Redesigning a nanobody against a bacterial carrier domain

The target is a carrier domain-containing protein from Agathobacter rectalis: MSREDVLKKVINIYSDIVEENTGERPIVEENTVISREDGFDSLGIVDFFVAVEEECGVDLEDSIVQIREASVIENLVDIIYGRILG

The starting nanobody, numbered sequentially along the chain: EVQLVESGGGLVEAGGSLRLSCVASGLTFRLLTMAWFRQVPGQEREFVSHIIILLGETYYADSVKGRFTISRDNAKNAMYLQMNELKPDDTAVYYCAARVDTGLRRFRRGYYDFWGQGTQVTVSS

Nothing here was measured; all structures and outcomes are computed predictions.

The first candidate changed the binder's R to Y at position 30, L to V at 54 and R to Y at 105. R30 had formed a salt bridge with the target's E53, L54 lay against its V46, F49 and I64, and R105 had no stable contact. Together the changes were predicted to weaken binding. No reliable pose emerged, perhaps because both a charge pair and hydrophobic bulk were removed.

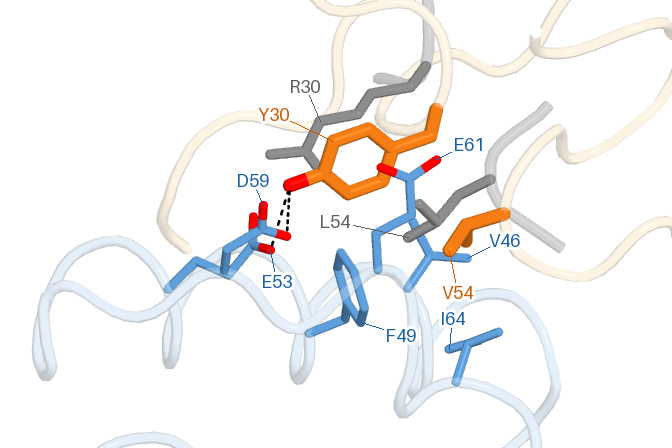
L to V at 54 and R to Y at 30 near the target's V46, F49, E53 and I64, with old side chains gray, new ones orange and target residues blue. The close-ups each come from a single predicted structure, whose polar contacts are dashed; the description keeps to bonds found in a majority of the models.

Next came R to G at position 30, L to I at 55 and R to S at 109. L55 had rested on the target's S42 and V46, while R109 bonded to its N21 and D41 and touched L43. This was probably a looser binder than the starting design, by prediction. The pose was again uncertain, plausibly for want of both arginines' salt bridges.

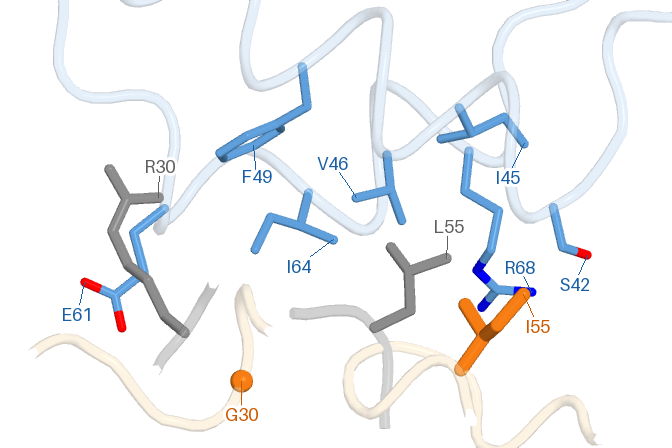
L to I at 55 and R to G at 30 near the target's S42, V46 and F49.

Another candidate changed F to S at position 29, R to A at 106 and F to Y at 107, all residues without a stable contact. Predicted interaction was strongly favored, and this became the current lead. The binder shifted: A106 made a backbone hydrogen bond to the target's D47, R30 added the target's F49 and E61, and L32 reached its V46. Shedding two bulky side chains may have allowed a better fit.

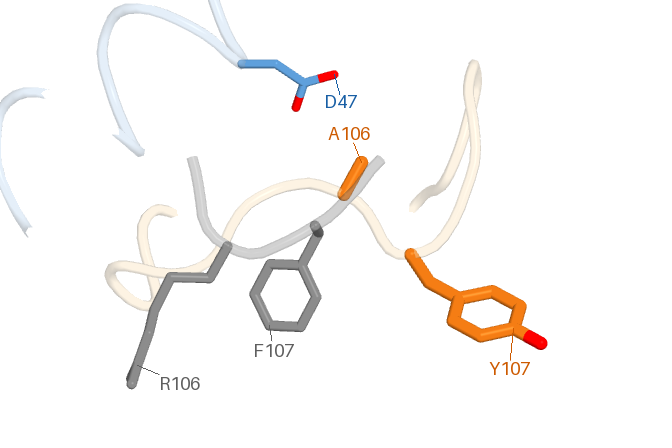
R to A at 106 and F to Y at 107 near the target's D47, with the old binder overlaid on the new pose.

R to K at position 30 was combined with G to L at 103 and A to H at 106. These sites had held the target's F49, E53 and E61, grazed V50 and E54, and bonded to D47, respectively. The combination hurt computed binding. Lysine paired with the target's D59 and E61 but lost F49 and E53, and H106 lost D47. Arginine's broad, flat tip may span this mixed patch better.

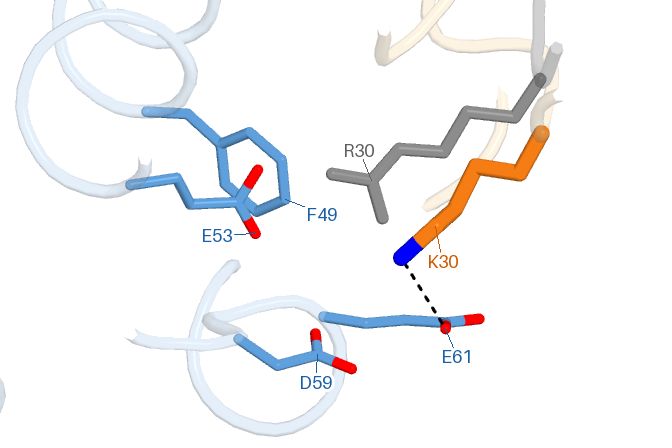
R to K at 30 near the target's F49, E53, D59 and E61.

The next changes were L to G at position 55, Y to K at 59, R to I at 99 and R to G at 108. The old residues had covered the target's I64, V65 and R68, touched S42, paired with D47 and brushed E20, respectively. Predicted binding weakened. Glycine left its patch mostly bare, K59 made no lasting contact and isoleucine could not pair with an acid, all plausible costs.

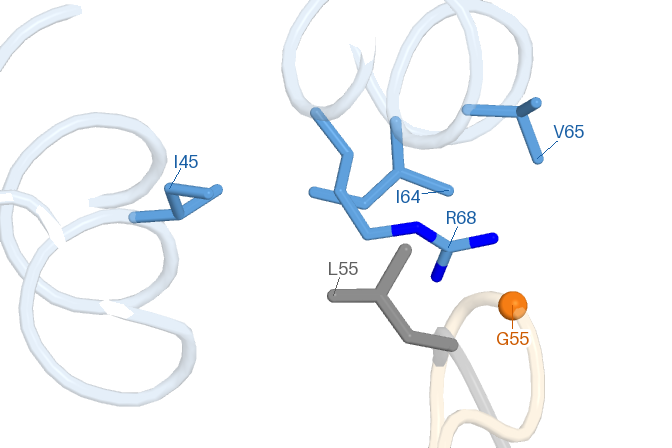
L to G at 55 near the target's I64, V65 and R68.

T to S at position 33 came with L to G at 104, Y to H at 107 and R to K at 109. The first three had only grazed the target, whereas R109 held its N21, D41 and L43. The candidate was predicted to bind far more loosely than the current lead. H107 gained a hydrogen bond to the target's E20, but K109 kept no stable contact, suggesting that charge alone cannot replace this arginine.

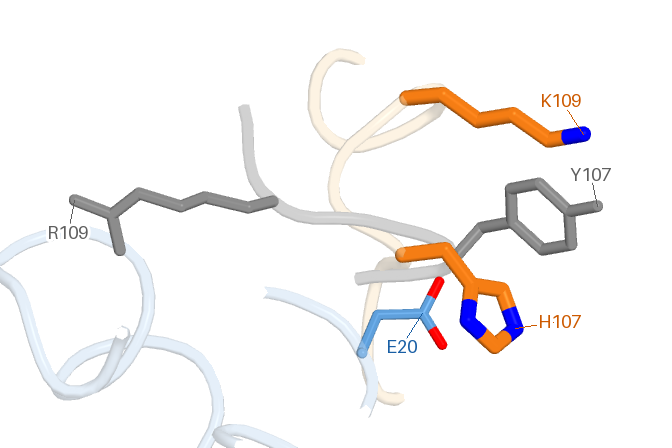
R to K at 109 and Y to H at 107 near the target's E20, with the old binder overlaid on the new pose.

A single change, R to S at position 105, replaced a residue that paired with the target's D16 and touched A51. Predicted interaction was essentially unaffected, and the current lead stayed. Serine made no stable contact, but the binder's A106 and Y107 picked up the target's A51, I13 and D16, perhaps compensating.

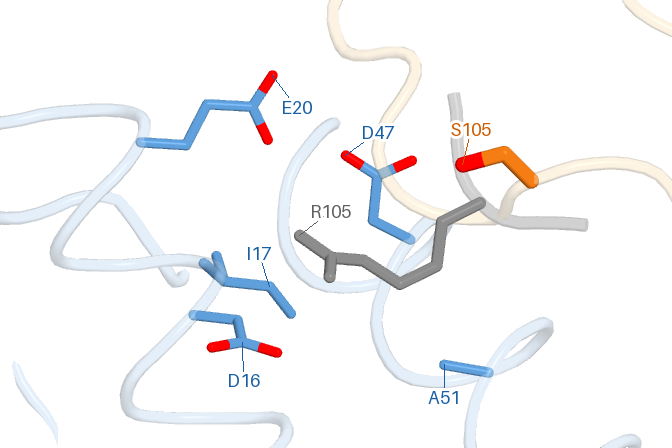
R to S at 105 near the target's D16 and A51.

R to S at position 105 returned alongside T to I at 33, L to S at 104 and Y to Q at 107, where the old residues skimmed the target's V46, V50 and E20, respectively. This helped computed binding, and all four were carried forward. I33 settled against the target's V46, a natural hydrophobic match, and S105 hydrogen-bonded to its E54. Since that serine alone had been neutral, the gain probably needed the accompanying changes.

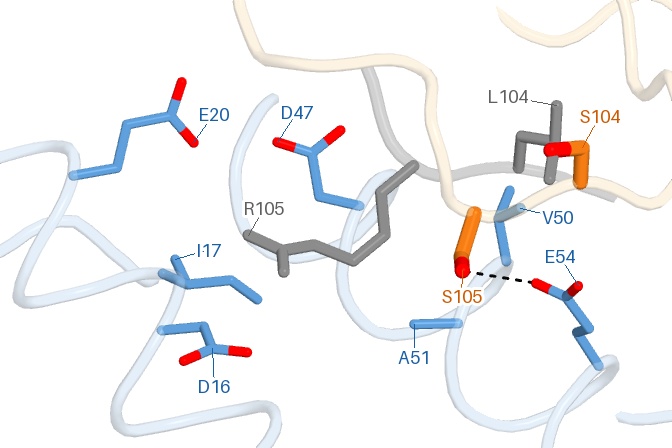
R to S at 105 and L to S at 104 near the target's V50, A51 and E54.

R to Y at position 108 replaced a residue in light contact with the target's E20 and D47. It left predicted binding about the same and was not kept. Tyrosine also just brushed E20, so this side chain probably contributed little.

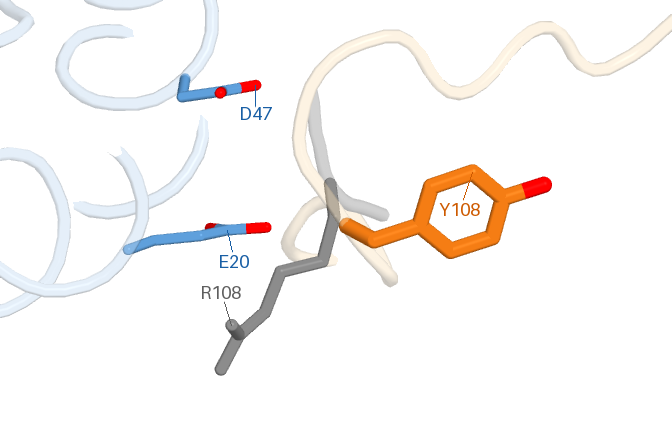
R to Y at 108 near the target's E20 and D47.

Another candidate changed R to H at position 30, I to N at 33, I to Q at 52 and S to K at 105. Besides R30's salt bridges, this affected both isoleucines on the target's V46 and the serine bonded to its E54. Prediction put it far looser than the current lead. No dependable pose was found, and polar amides probably suit that valine poorly.

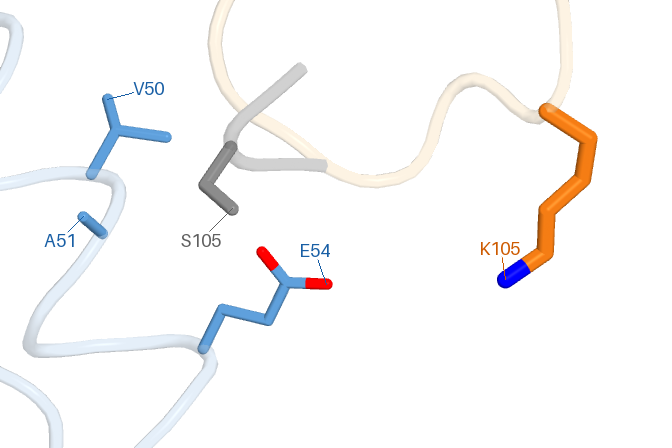
S to K at 105 near the target's V50, A51 and E54, with the variant overlaid on the earlier pose.

I to L at position 52 was joined by L to M at 55, S to F at 105 and R to Y at 108. These sites had touched the target's S42 and V46, its I64 patch, A51 and E54, and, lightly, E20 and D47. Modelled interaction was disfavored. L52 kept its partners, M55 traded the target's V65 for I45, and F105 found new packing but gave up the E54 hydrogen bonds, a possible cause.

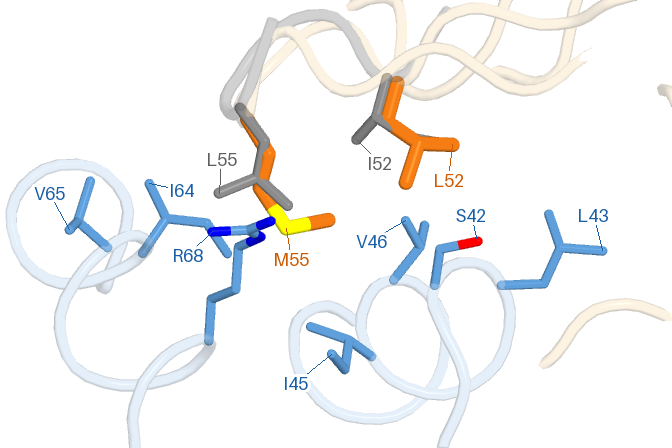
L to M at 55 and I to L at 52 near the target's S42, V46, I64 and V65.

Then came I to L at position 33, S to W at 104 and R to K at 108. I33 had sat against the target's V46, and the others made glancing contacts. The set badly hurt predicted binding. L33 touched the target's L43 instead, and W104 took over its A51 and E54 from the binder's S105, suggesting that tryptophan crowded its neighbor out.

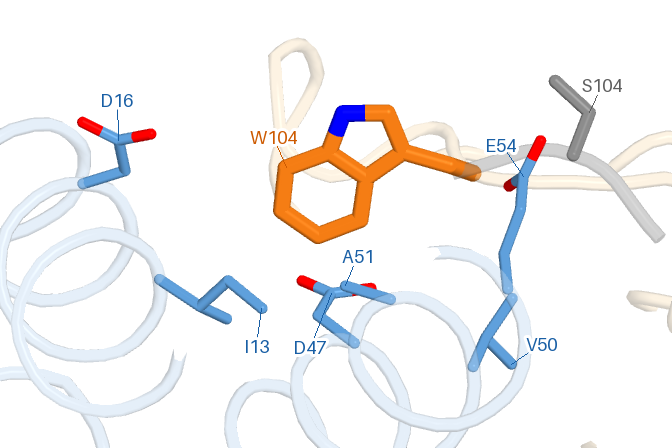
S to W at 104 near the target's V50, A51 and E54.

L to I at position 54 altered only the residue nestled against the target's F49, E61 and I64. It was predicted to weaken binding. Isoleucine exchanged E61 for V46, and the binder's I52 and L55 lost the target's S42 and V65, respectively. Branching nearer the backbone may fit this spot less well.

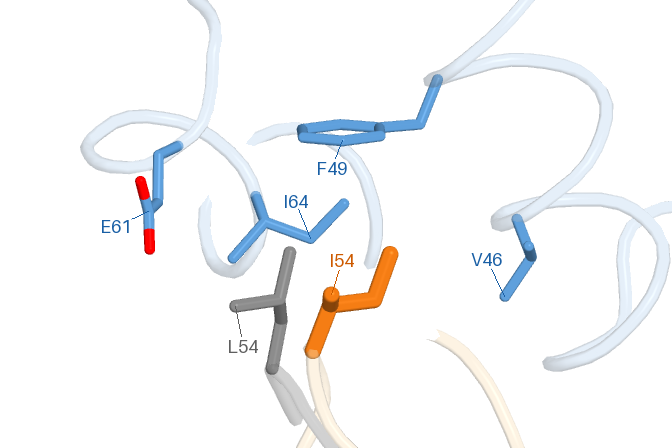
L to I at 54 near the target's V46, F49, E61 and I64.

Y to E at position 111 changed a residue with no stable target contact. It was predicted to bind more tightly and became the current lead. Glutamate made no stable contact either, but the binder's Q107 gained the target's D16 backbone and I17, while S105 swapped its E54 hydrogen bonds for packing. The effect was presumably indirect, perhaps through the shape of the CDR3 loop.

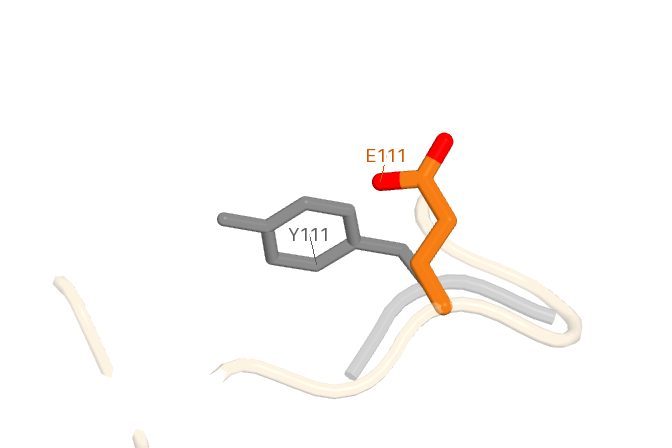
Y to E at 111, with no target residue close enough to draw.

The next candidate changed R to V at position 30, I to S at 52, G to L at 103 and S to T at 104. R30 had held the target's F49, E53 and E61, I52 its S42 and V46, and the others had only slight contacts. Predicted interaction was strongly disfavored. V30 and S52 hardly reached the target, so lost salt bridges and packing were likely responsible.

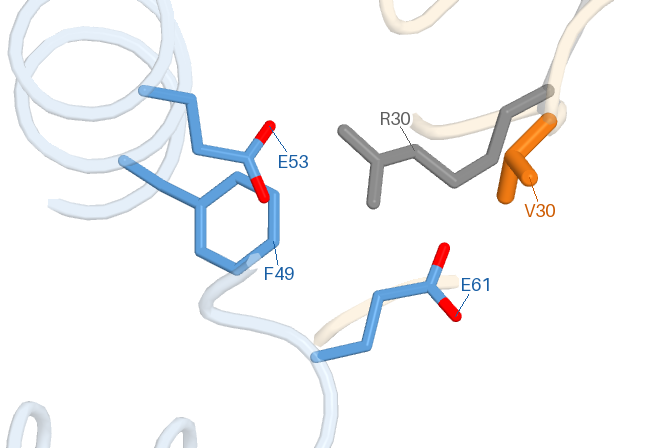
R to V at 30 near the target's F49, E53 and E61.

G to P at position 103 came with Q to W at 107 and R to G at 109. G103 had skimmed the target's E54, Q107 engaged D16, I17 and E20, and R109 held G39, D41, L43 and D47. Computed binding suffered greatly. W107 kept only I17, and G109 only the backbone bond to D47, consistent with polar side chains mattering here.

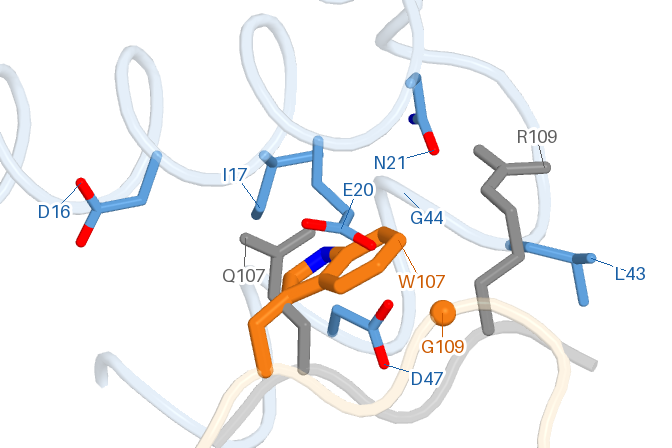
Q to W at 107 and R to G at 109 near the target's D16, I17, L43 and D47.

I to W at position 33 was combined with R to N at 99, D to S at 101 and G to S at 103. I33 and G103 had light contacts, R99 paired with the target's D47, and D101 sat near the like-charged E53. The changes were predicted to weaken binding sharply. The pose moved, and of the four only S101 held contact, with the target's V50. Losing the salt bridge and adding bulk at 33 may have outweighed any relief from repulsion.

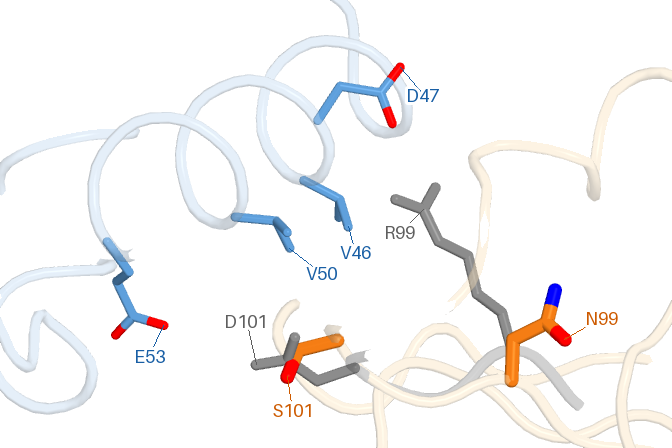
D to S at 101 and R to N at 99 near the target's D47, V50 and E53.

The best design was the lead made by Y to E at position 111, with a confidently modelled interface and far better predicted binding than the start: EVQLVESGGGLVEAGGSLRLSCVASGLTSRLLIMAWFRQVPGQEREFVSHIIILLGETYYADSVKGRFTISRDNAKNAMYLQMNELKPDDTAVYYCAARVDTGSSAQRRGEYDFWGQGTQVTVSS

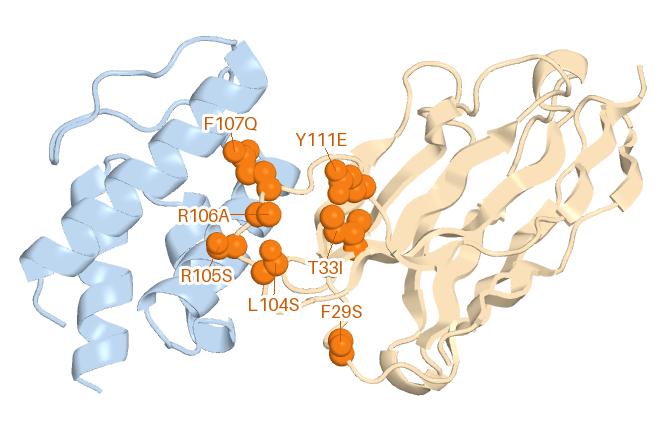
The final complex, with the target pale blue, the binder pale orange and changed side chains as orange spheres.

Against this target, the predictions favor hydrophobic packing flanked by arginines. The binder's L32 and I52 cover the target's V46, H50 meets its L43, and L54 and L55 cover its F49, I64 and V65. Binder arginines pair with target acids: R30 with E53 and E61, R99 with D47, and R109 with D41. The binder's E57 answers the target's R68. In CDR3, the predictions favor small residues at 103 to 106, glutamine at 107 and glutamate at 111.

They disfavor replacing those three arginines, even with lysine at 30 or 109, shrinking the hydrophobic residues, and putting tryptophan at 33, 104 or 107. Those warnings come from grouped changes, so individual blame is uncertain. Only at 54 was a loss isolated, and there leucine was favored even over isoleucine.